# A nanobody against the helical face of a ribonuclease P protein

An arginine projected from a helix of the target, the ribonuclease P protein component of Candidatus Tectomicrobia, into a cluster of nanobody side chains. Every structure and effect on binding described here was computed from a prediction of the interface, and none was measured.

Target: MGDQRLSSIERLRHRHEFERVFQRGMKQVSSAFVWYCLPTSGPHSRLGMAVSKRVGNAVVRNRVKRYTREFFRRHKMQFDPPCDLVVVARRQAADLPYAESVQQFTSLLRRYLRKQRQQRRDKPLPPADPSPATVRIVPESP

Starting nanobody: QVQLVESGGGLVQVGGSLRLSCVVSGSVDEMPFMGWYRQAPGKRREMVADIMIDDRAFYAGSVKGRFTISRDNAKKTSYLQMNNVKPEDTGVYYCRLRSDGVYWGQGTQVTVSS

Backbone model:
Amino acid sequence: MGDQRLSSIERLRHRHEFERVFQRGMKQVSSAFVWYCLPTSGPHSRLGMAVSKRVGNAVVRNRVKRYTREFFRRHKMQFDPPCDLVVVARRQAADLPYAESVQQFTSLLRRYLRKQRQQRRDKPLPPADPSPATVRIVPESP
Amino acid sequence: QVQLVESGGGLVQVGGSLRLSCVVSGSVDEMPFMGWYRQAPGKRREMVADIMIDDRAFYAGSVKGRFTISRDNAKKTSYLQMNNVKPEDTGVYYCRLRSDGVYWGQGTQVTVSS
């Protein structure tokens, strides 16, 4: 029974976070997984997972989640800029050993990075966001 | 072409129960969210409940504990069980599907009478 607390700042938790990724993220598909990836201006990448009961029993679903978290932990620095990633497991994920899951994850990551670079060349980068701590200082009396 | 068909709306007494259903028809790839929104006259459409493909559900605070959303992925159907309804639950209830885009049903009227 692993402690999942260490990844709480790296997890998507709220409805609006999942909805934003589904709405605005780039979708990549393999035989066993669907990835939705959305670049963010945050300090690090985050992971959300959706593994339906149709994938298998609790043992199977937890194994698929473990494989996904392990890949994310090892490869999260390759998302530049950081991204919010949602992984949806398909039925076929139930039967994949770790090595085959990694092969699919690696393929999805490579395709995302290629398409992300293409889209960034085709669209201007948004302007750098000014620090929220920058406050206009106005003297109280002239 | 994707269509969402709601059923189960109607008149219900305060404190009563009603169950809404929404069936998705047509070719759709993935359905990560299914949900229900509602709109009273002159008000904004508001989220009531959403449910992810793994059955994780999200509720508006005003309905938490009284309404339950569920889904049957094989039938491409979502359900909204409305219990202990209140007058403020009156409105048009819209089925919503998040897929490659957002799809809406035509809406079904729910009227809570005293």

Numbering ran sequentially along each chain, without an antibody scheme. The arginine, target R15, met nanobody Y37, M47, D50 and F58. Nearby, the target offered aromatic F18 and F22, acidic E19 and, on a strand, basic K27.

## Around the helix arginine

When F33Y was modeled in CDR1, the complex was strongly destabilized. F33 had rested against target F18, E19 and F22; the tyrosine lost F18 and the pose shifted, suggesting little room for a hydroxyl. The starting design remained the running best.

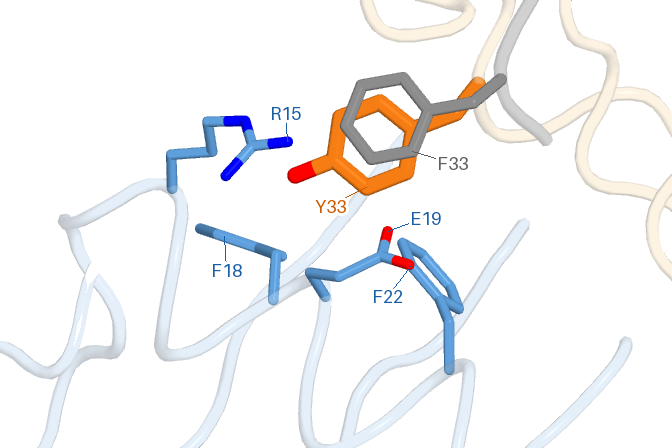
F33Y beside target R15, F18, E19 and F22, with the old side chain gray, the new one orange and target residues blue. In every panel, a dashed line is a polar contact in that particular model; the discussion ignores those that don't recur across predictions.

Following D50N and D55E in CDR2, the target was predicted to be bound far worse than by the running best. D50 had formed a salt bridge with target R15, while D55 only grazed target K53. No reliable pose emerged. Neutralizing D50 was a plausible cause, although the substitutions were not separated.

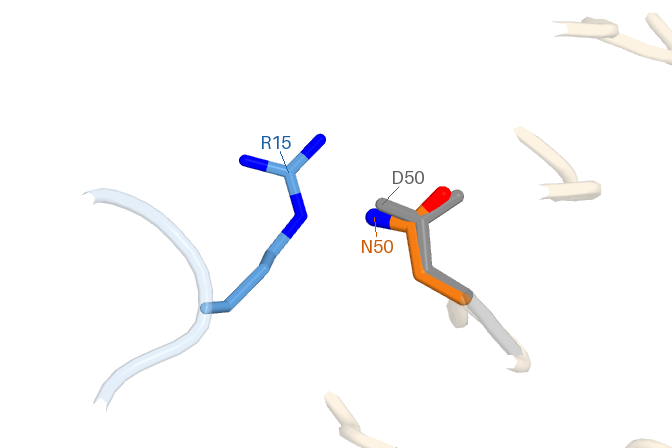
D50N beside target R15, overlaid on the earlier pose.

The predicted affinity of the F58K variant came out far behind the running best. F58 had lain against target R15, and the variant could not be placed with confidence. An aromatic ring suits the flat, cationic end of arginine, whereas lysine probably repelled it.

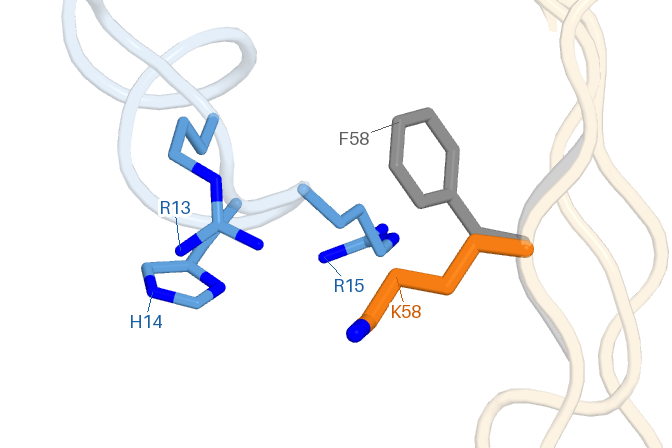
F58K near target R13, H14 and R15, overlaid on the earlier pose.

## CDR1 and CDR2 along the strands

When E30Q was modeled, the complex was essentially unaffected, and the substitution was not kept. Both side chains leaned on target V34, suggesting that the charge mattered little here. Nanobody F33 also gained a contact with target R15, without evident benefit.

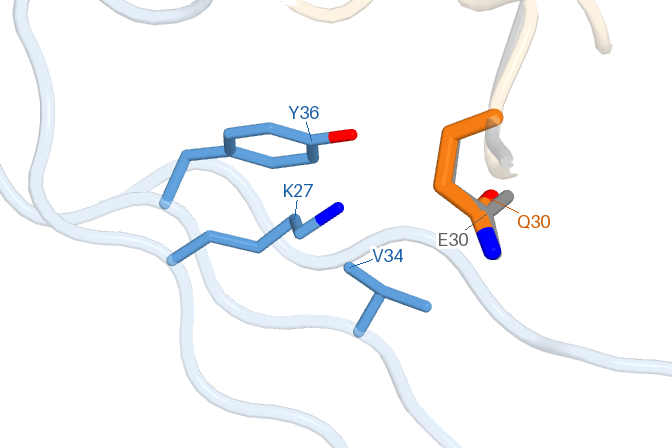
E30Q near target K27, V34 and Y36, with the old binder overlaid on the new pose.

Following I53T and D54R, binding was expected to be far worse than for the running best. I53 had skimmed target A50, S52 and V88, and D54 had sat against A50 and V51. The variant found no dependable pose. A long cation may have been ill suited beside target K53, but either substitution could have been responsible.

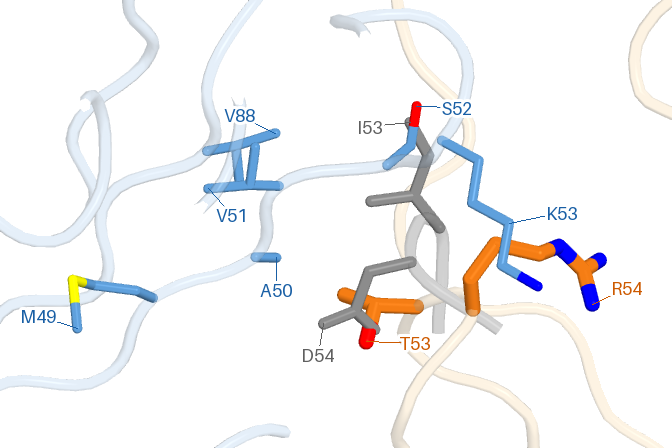
I53T and D54R near target A50, V51, S52 and V88, overlaid on the earlier pose.

The computed affinity of the variant with D29E and D54F fell far behind, with no trustworthy pose. Lengthening D29 may have disturbed its salt bridge with target K27, or the new ring may have crowded target A50 and V51. This step could not distinguish the two.

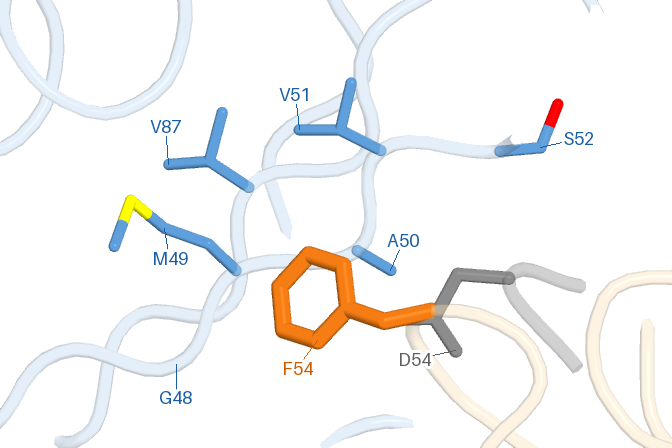
D54F near target M49, A50, V51 and S52, overlaid on the earlier pose.

When E30R and R98F were modeled together, the complex was greatly destabilized and its arrangement became uncertain. E30 had touched target V34, while R98 in CDR3 had paired with target E19 and lain along F22 and Q23. Phenylalanine cannot form that salt bridge, a possible cost that was not isolated from the charge reversal.

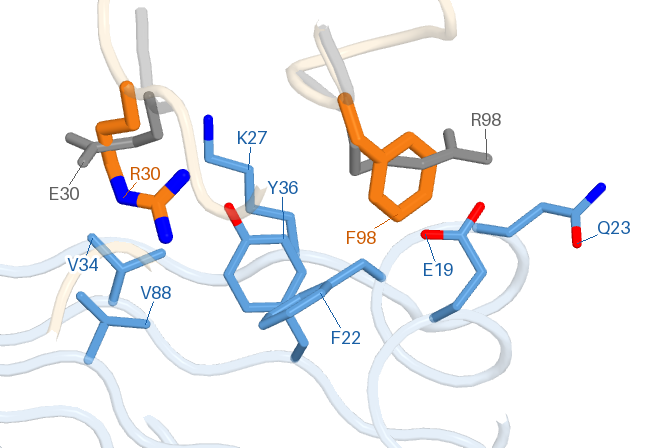
E30R and R98F near target E19, F22, Q23 and V34, overlaid on the earlier pose.

Following D55G, the target was predicted to be bound better, and this variant became the running best. The aspartate had only brushed target K53, and glycine made no lasting contact. Nanobody F33 reached target R15, as it had without benefit in E30Q, so contacts did not explain the gain. Glycine may have eased the CDR2 turn.

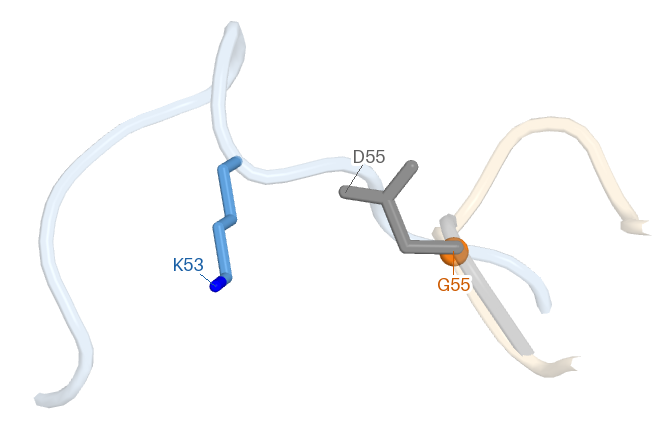
D55G beside target K53.

The modeled affinity of the variant adding P32G and I53F came out far behind the new running best. F53 settled against target A50, S52 and V88, which isoleucine had scarcely reached, but G32 nearly lost proline's contact with target F22. Either the lost packing outweighed the new, or the larger ring was itself unfavorable.

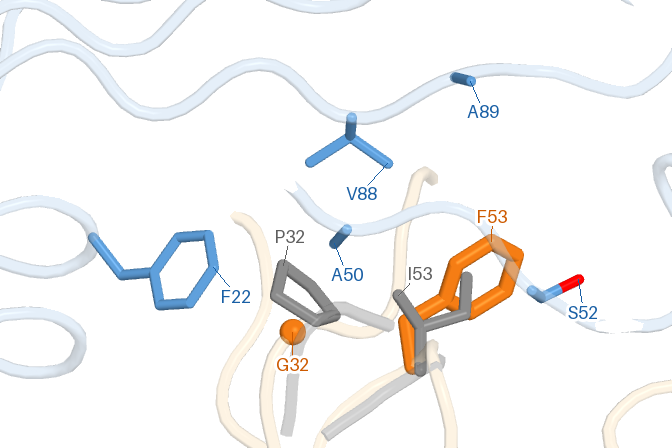
P32G and I53F near target F22, A50, S52 and V88, with the old binder overlaid on the new pose.

## The aromatic patch and its borders

When E30Y and R98K were modeled, the complex was severely destabilized, leaving no credible pose. Lysine kept the positive charge but may not have reproduced arginine's fit to target E19, F22 and Q23. The bulky tyrosine near target V34 was also a candidate cause.

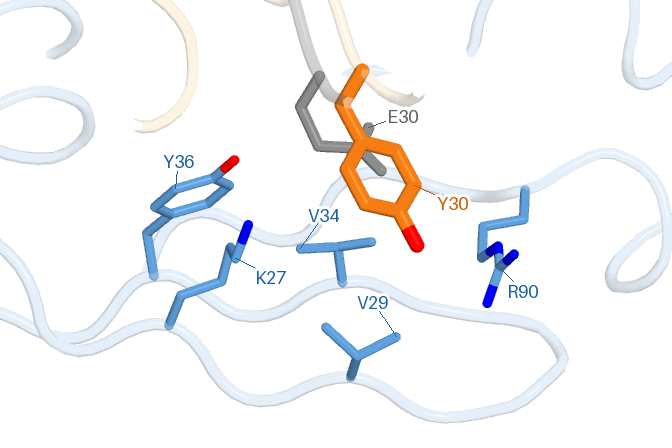
E30Y near target K27, V34, Y36 and R90.

Following D100G in CDR3, the target was expected to be bound worse than by the running best. D100, originally salt-bridged to target K27, by now touched it only lightly, and glycine merely grazed target F22. Nanobody F33 also lost target R15. Weaker charge attraction or a looser loop might have contributed.

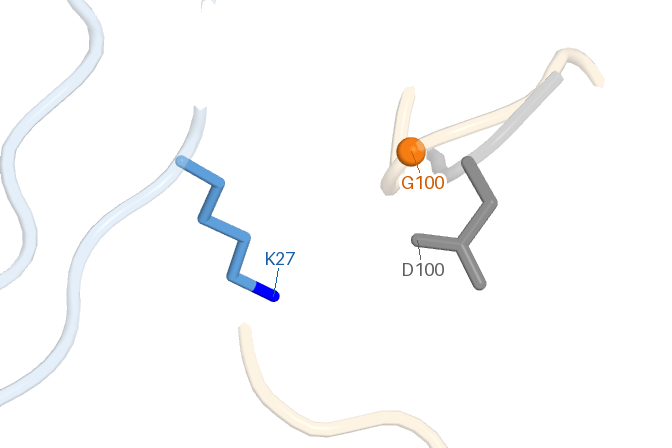
D100G beside target K27.

The predicted affinity of the F33S variant trailed far behind. Phenylalanine had spanned target R15, F18, E19 and F22, whereas serine hardly reached the last two. A new hydrogen bond from nanobody N73 to target S52 did not compensate. Together with F33Y, this suggested a site fitted to an unsubstituted aromatic ring.

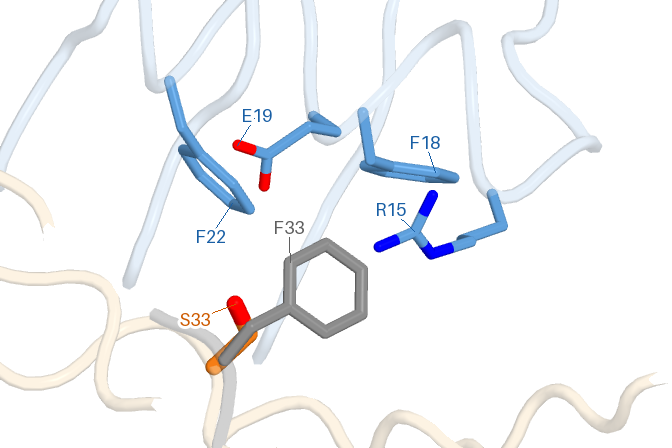
F33S beside target R15, F18, E19 and F22.

When I53K was modeled, the complex was sharply destabilized and had no well-defined pose. Although I53 had made only light contact with target A50, S52 and V88, lysine probably paid a penalty for bringing charge into this largely nonpolar spot.

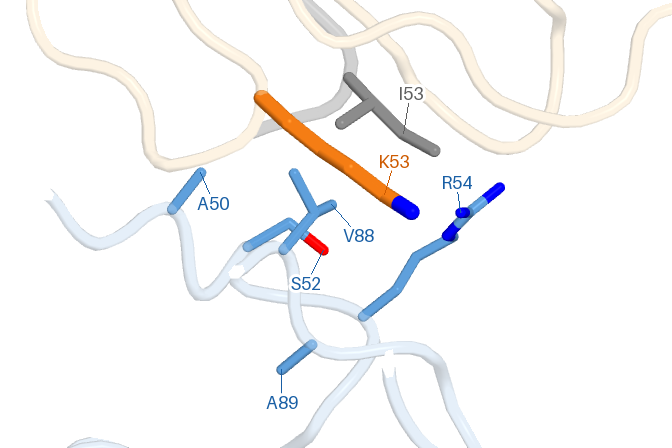
I53K near target A50, S52, R54 and V88.

Following P32L and D100G, the target was predicted to be bound far better, and both substitutions joined D55G in the running best. Leucine kept proline's contact with target F22 and extended to target Y36, while G100 made no persistent contact. Because D100G alone had been unfavorable on the same background, the gain pointed to leucine, probably through hydrophobic packing against both rings.

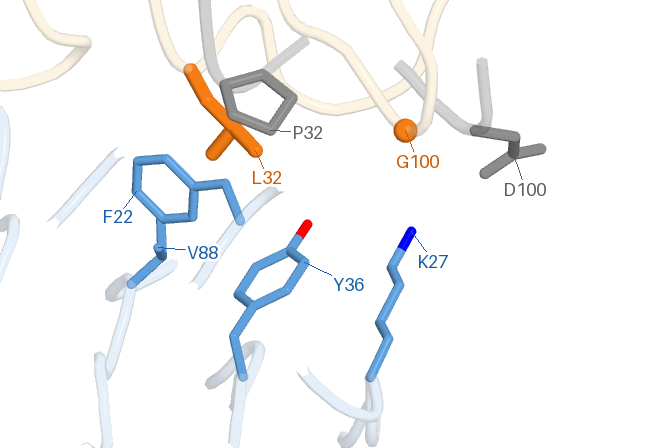
P32L and D100G near target F22, K27, Y36 and V88.

## CDR3 at the helix glutamate

The computed affinity of the variant with D54S and R98Y came out far behind the running best. S54 retained target A50 and added V51. Y98 still lay against target F22 and Q23 and hydrogen-bonded to the F22 backbone, but the salt bridge to E19 was gone.

Elsewhere, nanobody D50 came close to the like charge of target E19, D29 lost its salt bridge to target K27, and R56 lost its hydrogen bond to the target M49 backbone. Disrupted charge pairing was a likely explanation, though neither substitution was tested alone.

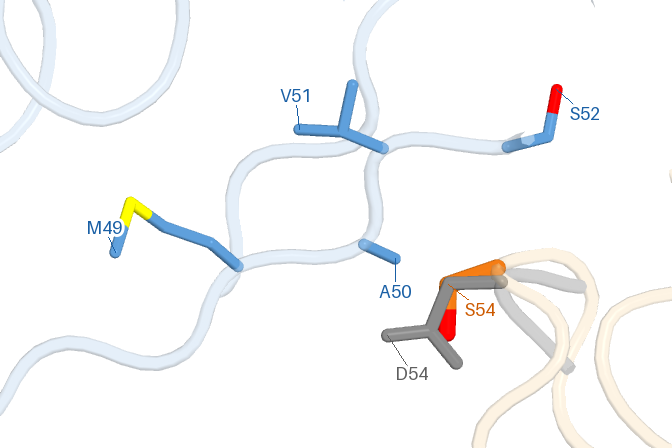
D54S beside target M49, A50, V51 and S52.

When R96Y was modeled, the complex was destabilized, and R96 was retained. Tyrosine removed a positive charge near target R15 but reduced the salt bridge with target E19 to a hydrogen bond. Nanobody L32 gained target V88, while D50 and M52 lost packing against target R15 and F22, respectively. The ion pair was apparently worth more than relief from repulsion.

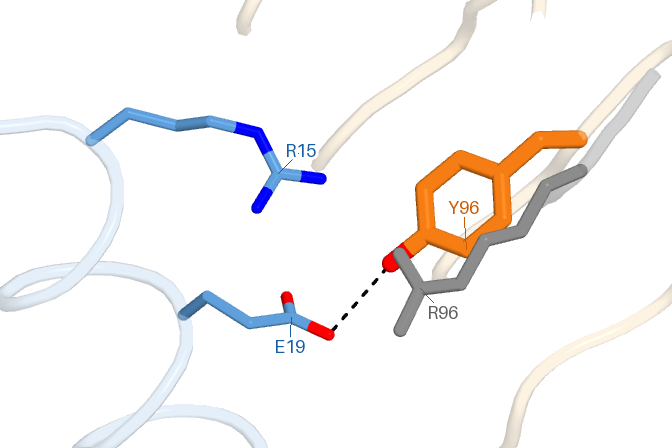
R96Y beside target R15 and E19.

## The interface as a whole

The best design overall carried P32L, D55G and D100G. It was predicted to bind far better than the starting nanobody, with a confidently modeled interface.

Final nanobody: QVQLVESGGGLVQVGGSLRLSCVVSGSVDEMLFMGWYRQAPGKRREMVADIMIDGRAFYAGSVKGRFTISRDNAKKTSYLQMNNVKPEDTGVYYCRLRSGGVYWGQGTQVTVSS

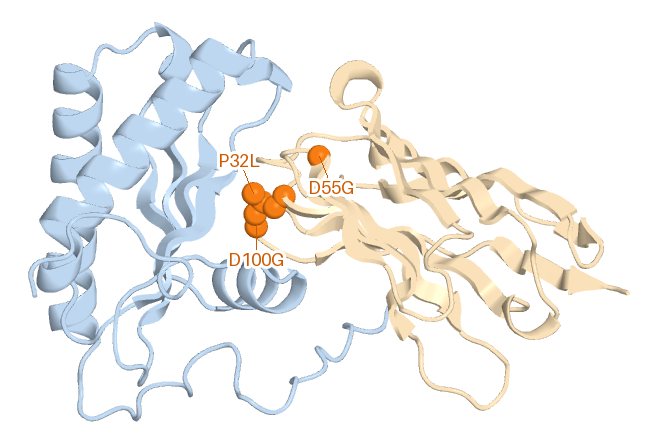
The final complex, with the target pale blue, the binder pale orange and side chains that differ from the start as orange spheres.

The predictions favored nonpolar cover over the target's aromatic patch: phenylalanine at nanobody position 33 against target F18 and F22, and leucine at 32 reaching from target F22 to Y36. They also favored an aromatic ring at 58 and, less directly, an acid at 50 for target R15. Arginines at 96 and 98 suited target E19, although only R96 was tested alone.

At the edges, the favored design kept D29 paired with target K27, isoleucine at 53 against target V88, aspartate at 54 and glycine at 55. Position 30 tolerated glutamine in the starting design, though E30 ultimately paired with target R90. Glycine at 100 showed no benefit by itself. The predictions argued against tyrosine or serine at 33, lysine at 53 or 58, and giving up salt bridges to the target helix.